# Mutating a nanobody against the UPF0352 protein AHAT_17680

The target, AHAT_17680 from Gammaproteobacteria: MAIVSKYSTEQVEQLLNDVLKVVDNHNVTTDLALMVLGNATTCLINQRVAPEQRKKLSEGFAKALQSSIDEK

The starting nanobody: QVQLVESGGGVVQPGRSLRLSCAASGFTSKYYRLGWYRQAPGKQRELVAYITVSTGATRYADSVKGRFTISRDNSKNTMYLQMNSLKPEDTAVYYCAHITILYGEATYWGQGTQVTVSS

Predicted complex (target, then binder):
Amino acid sequence: MAIVSKYSTEQVEQLLNDVLKVVDNHNVTTDLALMVLGNATTCLINQRVAPEQRKKLSEGFAKALQSSIDEK
Amino acid sequence: QVQLVESGGGVVQPGRSLRLSCAASGFTSKYYRLGWYRQAPGKQRELVAYITVSTGATRYADSVKGRFTISRDNSKNTMYLQMNSLKPEDTAVYYCAHITILYGEATYWGQGTQVTVSS
């Protein structure tokens, strides 16, 4: 049985493209871009995730981010 | 609509080579990875290698480092897996996949191509 994806490929690609295009259009430094994207992520967690689940979710997200970076 | 179509599988003797191809179409961004997974009978599907489309960066499973090379031809929107020094334990169905950069989730799979390495 094939593993069924949690996300629509087309939706993931469209949303990611839209978000990164907004950042590119402001022609900002990498530091500012990361600050804003990090703040957006934090705000979504604080707004949409139950308080008692936030620590585990944020720890998992941080680990996923670290392991997903290309080392080259 | 997105499509991933694998080709290049076959039956070969140990020590020989095969090259797999994955023709990708219908993708509208560059913010993803393309990868090869394999699944041997009775085992879980495992990542073999991936390439990050926007950067060209690659990663390999330890079991294939030095023997397999992943590459991509941007002009043909085709990914390749060159498999050298094949061993019986490389026998599996090989799948091309679209993979998210965060979490490494495969969101779309091809239908797979069989590779059999036997004497």

Numbering is sequential along each chain, not by an antibody scheme. Every structure here is predicted, and every binding outcome is computed from those models rather than measured.

The site includes the target's N-terminal loop, the helix running through T9, E13, L16 and L20, and a helical patch around F61 that leads to D70. The nanobody's CDR1 lies along the first helix, CDR2 meets target D70, and CDR3 reaches from the N-terminal region to the patch. Each design is made from the best so far, called the baseline.

## T52S and Y108F

Binder T52 hydrogen-bonds to target D70, while Y108 grazes target T9. The pair is predicted to strengthen binding and becomes the baseline. S52 keeps the bond, suggesting that a hydroxyl suffices. Elsewhere, the framework gains contacts with target M1 and A2, and CDR1 loses some with target E13. Neither mutation can be credited alone.

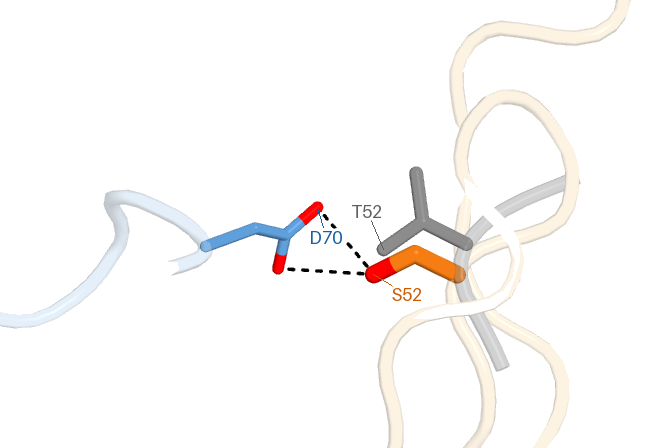
T52S beside target D70, with the old side chain gray, the new one orange and the target residue blue. These views use one predicted model apiece and draw its polar contacts as dashes; a bond that most other predictions lack is treated as absent in the text.

## H98R and A106P

Binder H98 rests on target T9 and hydrogen-bonds to E13, while A106 pairs its backbone with target I3 and S5. This design ranks lower and is dropped. R98 forms a salt bridge with target E13, but P106 loses the backbone pairing. Proline has no amide hydrogen to donate, a cost that may outweigh the new bridge.

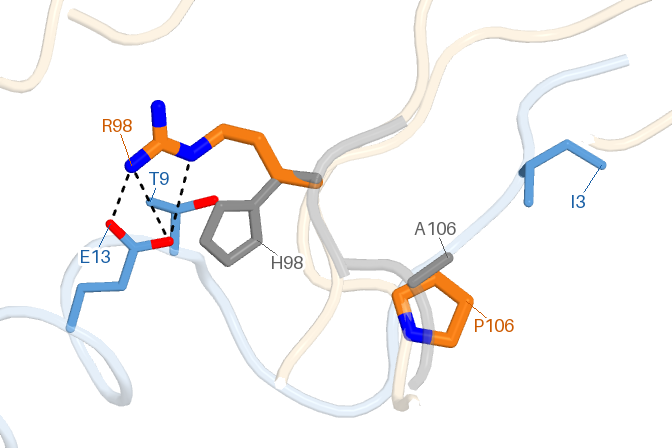
H98R and A106P with target I3, T9 and E13.

## L102T and E105Q

In CDR3, L102 nestles against target F61, A64 and L65, and E105 contacts target I3 and hydrogen-bonds to S5. The mutations are predicted to be very damaging, so the baseline stands. The variant cannot be placed reliably on the target. Threonine may be too short and polar for the hydrophobic patch, though E105Q could contribute.

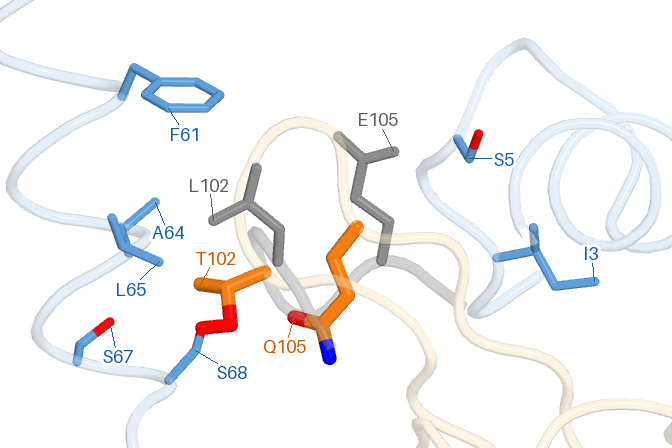
L102T and E105Q with target I3, S5, F61, A64 and L65.

## R33N and H98Y

Binder R33 forms a salt bridge with target D70 and bonds to the backbone of S68, while H98 meets target T9 and E13. The design ranks far lower and is discarded. No dependable complex emerges. Asparagine lacks arginine's charge and reach, and tyrosine may crowd the helix.

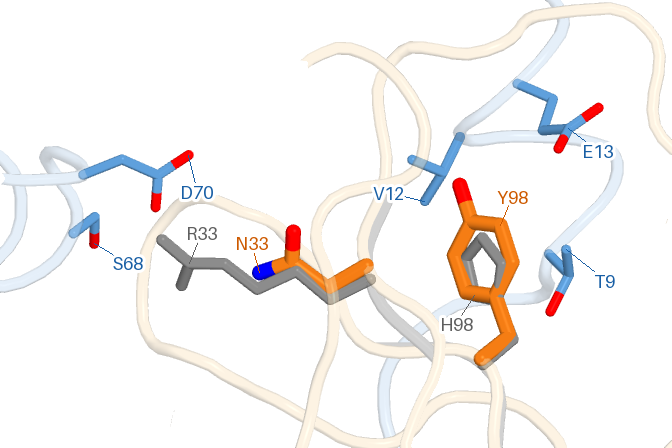
R33N and H98Y with target T9, V12, E13, S68 and D70.

## R59H and A106K

Binder R59 only brushes target S67, whereas A106 bonds to the backbone of the target's N-terminal loop. The pair is computed to be highly unfavorable and is not kept. The binding mode is unresolved, but a long lysine may fit poorly where two backbones run so close.

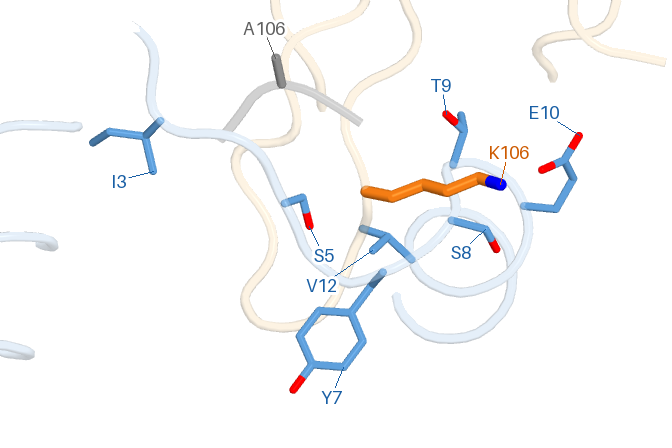
A106K, laid onto the baseline's pose, near target I3, S5, Y7 and T9.

## S29R and S52N

Both binder serines make hydrogen bonds, S29 to target E13 and S52 to target D70. Replacing them is predicted to weaken binding greatly, leaving the baseline unchanged. The model gives no trustworthy contacts. Although arginine could complement a glutamate, these positions may need small side chains that bond at short range.

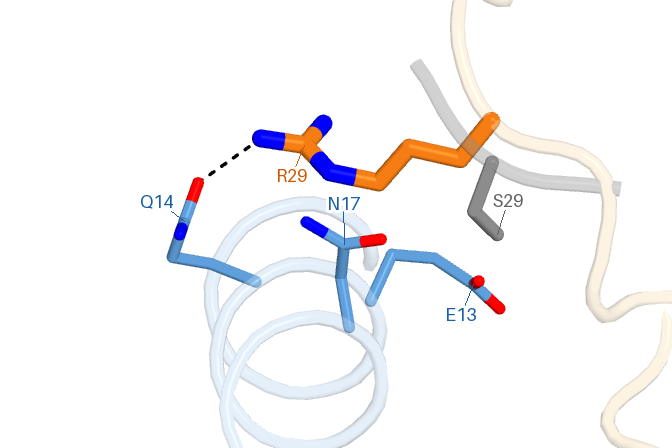
S29R beside target E13, Q14 and N17.

## T55K and Y103Q

Binder T55 hydrogen-bonds to target D70, and Y103 lies against target A64. The design is predicted to be harmful and is set aside. K55 finds no lasting partner despite the nearby acid, while Q103 still touches target A64 and makes a backbone hydrogen bond with S68. Losing the hydroxyl, the aromatic ring or both could explain the decline.

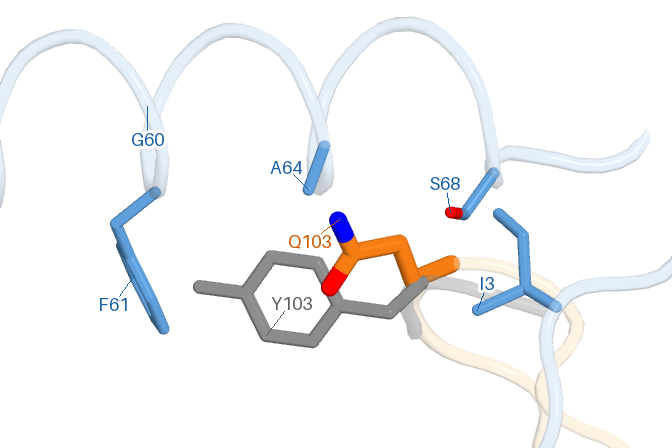
Y103Q with target I3, G60, F61, A64 and S68.

## R33K and T55R

Binder R33 and T55 both hold target D70, and R33 also bonds to target S68. This design ranks far below the baseline, which stays. Its position on the target is uncertain. Positive charge near an aspartate is apparently not enough, perhaps because hydrogen-bond geometry matters too.

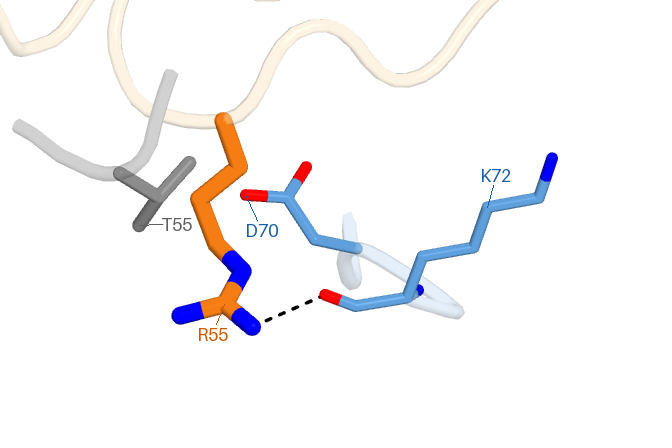
T55R near target D70 and K72.

## Y31L and A106W

Binder Y31 covers target L16 and L20, and A106 runs alongside target I3 and S5. The pair is predicted to be severely damaging and is rejected. Without a reliable complex, the cause can only be inferred: leucine offers less surface than a ring, and tryptophan may obstruct the backbone pairing.

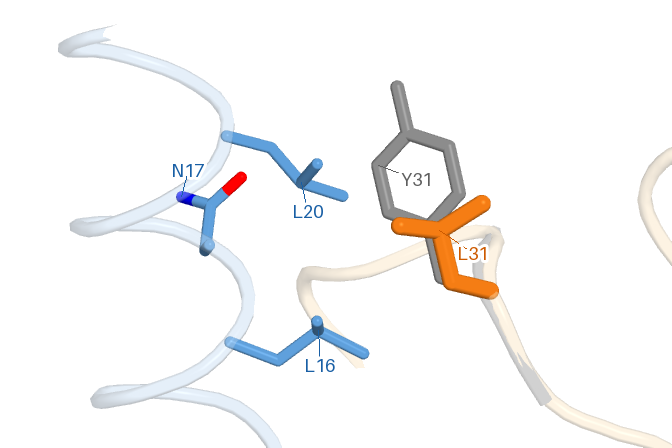
Y31L, superimposed on the baseline's pose, with target L16, N17 and L20.

## I101R and L102D

Binder I101 makes a backbone hydrogen bond with target S68, and L102 sits on the patch around target F61. The mutations are computed to be strongly unfavorable, and the baseline holds. No clear binding mode results. Burying an aspartate among nonpolar residues is probably costly, consistent with the L102T design, although R101 may share the blame.

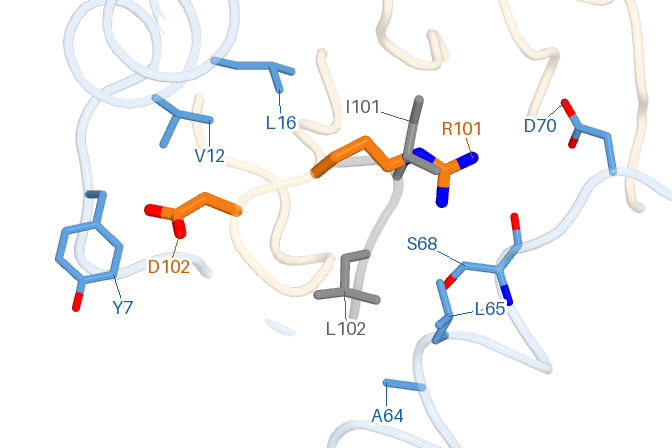
I101R and L102D, laid onto the baseline's pose, with target residues including L16, A64, L65 and S68.

## Y31N and E105Q

Binder Y31 leans on target L16 and L20, and E105 on target I3 and S5. The design is predicted to weaken binding sharply and is not carried forward. Its contacts cannot be assigned with confidence. Small, polar asparagine seems a poor match for two leucines, but the effect of E105Q again cannot be separated.

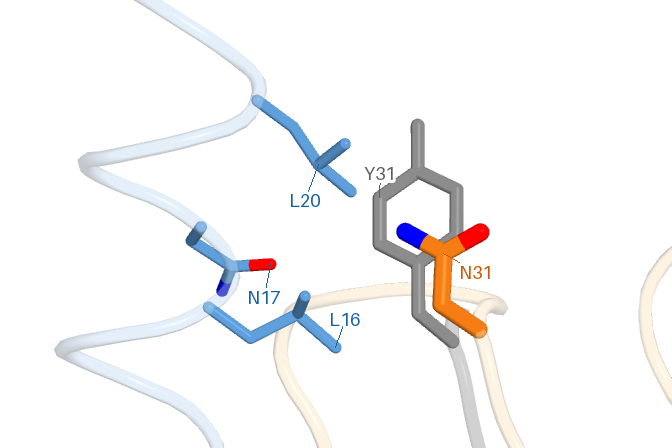
Y31N facing target L16, N17 and L20.

## S29K and T55Y

Binder S29 and T55 hydrogen-bond to target E13 and D70, respectively. This pair ranks much lower and is dropped. The prediction settles on no convincing arrangement. As in earlier designs at these positions, larger side chains may be unable to reproduce the bonds of a compact one.

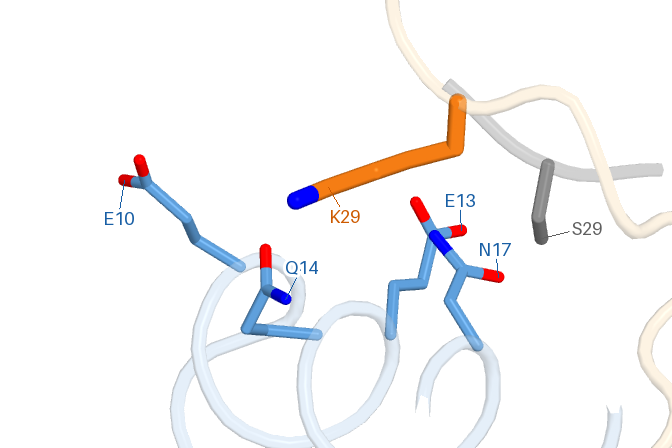
S29K among target E10, E13, Q14 and N17.

## Y31W and E105W

Binder Y31 contacts target L16 and L20, while E105 touches target I3 and hydrogen-bonds to S5. The two tryptophans are predicted to be advantageous and enter the baseline. W31 keeps both leucine contacts. W105 gives up the hydrogen bond but lies against target I3, S5 and now Y7. Broader nonpolar contact at either position may be responsible. The result also suggests that lost charge alone does not explain the E105Q designs.

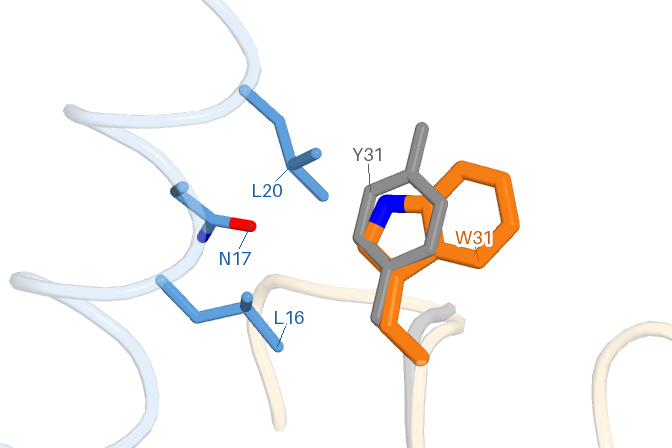
Y31W with target L16, N17 and L20.

## W31M and G104A

Binder W31 spans target L16 and L20, and G104 has only marginal contact with target I3. The design is computed to be unfavorable, so W31 and G104 stay. M31 reaches only target L16, while A104 remains at the edge of target I3. Reduced coverage of the leucines is the likelier cause.

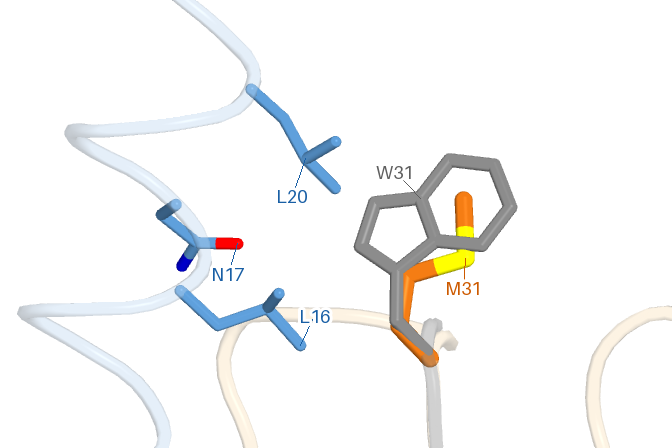
W31M beside target L16, N17 and L20.

## I101Q and F108Y

Binder I101 has a backbone hydrogen bond with target S68, and F108, here returned to its starting tyrosine, skims target T9. The design ranks higher and becomes the baseline. Q101 now makes only slight contact with target S68, and Y108 remains peripheral. These contacts do not explain the gain.

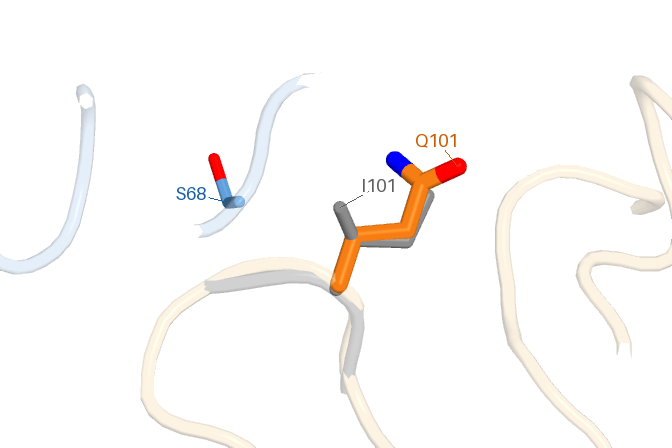
I101Q next to target S68.

## W31Y and T107S

Binder W31 covers target L16 and L20, while T107 fits against target S5 and T9, bonding to T9 through both backbone and side chain. The pair is predicted to be very harmful and is not kept. No reliable complex is available to inspect. Since earlier baselines accommodate Y31, suspicion falls on the lost threonine methyl group, although the smaller ring may also cost something.

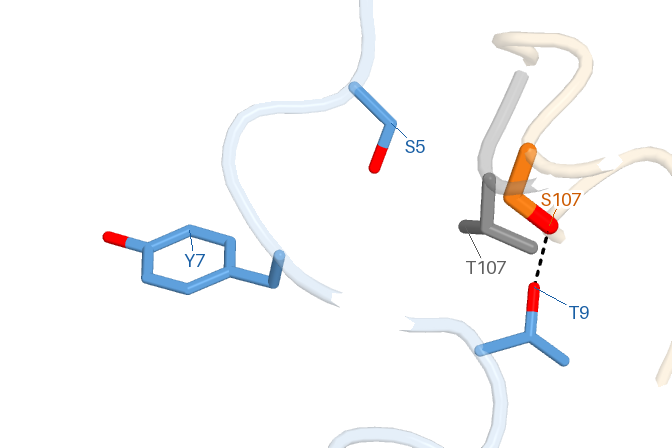
T107S with target S5, Y7 and T9.

## The best design and what the target favors

The highest-ranked sequence: QVQLVESGGGVVQPGRSLRLSCAASGFTSKWYRLGWYRQAPGKQRELVAYISVSTGATRYADSVKGRFTISRDNSKNTMYLQMNSLKPEDTAVYYCAHITQLYGWATYWGQGTQVTVSS

It differs from the start by Y31W, T52S, I101Q and E105W, ranks far above it, and has a confidently predicted interface.

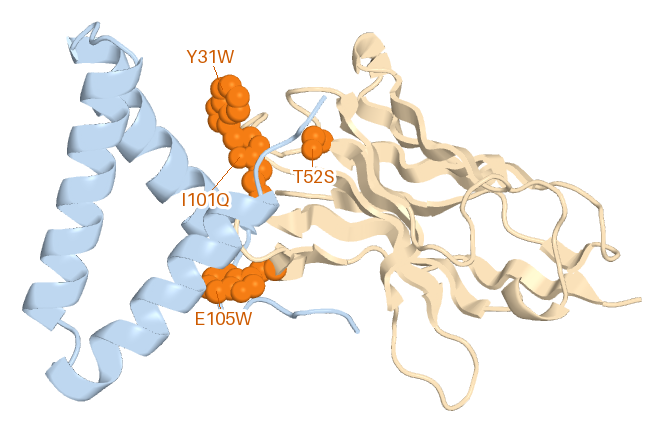
The final complex, with the target pale blue, the binder pale orange and the side chains that differ from the start as orange spheres.

Because the mutations come in pairs, preferences at single positions remain inferences. On the target's nonpolar surfaces, the predictions favor a large aromatic at binder position 31 over target L16 and L20, tryptophan at 105 against target I3 and Y7, and leucine at 102, flanked by Y103, on the patch around target F61.

Around the target's acids, they favor binder R33 with small hydroxyl residues at 52 and 55 for target D70, and serine at 29 beside target E13. Along the target's N-terminal stretch, they favor alanine at 106 for backbone pairing, with binder H98 and T107 against target T9.

The predictions argue against polar or charged residues at 102, nonaromatic ones at 31, proline or bulk at 106, and long basic side chains at 29 or 55, even with an acid nearby.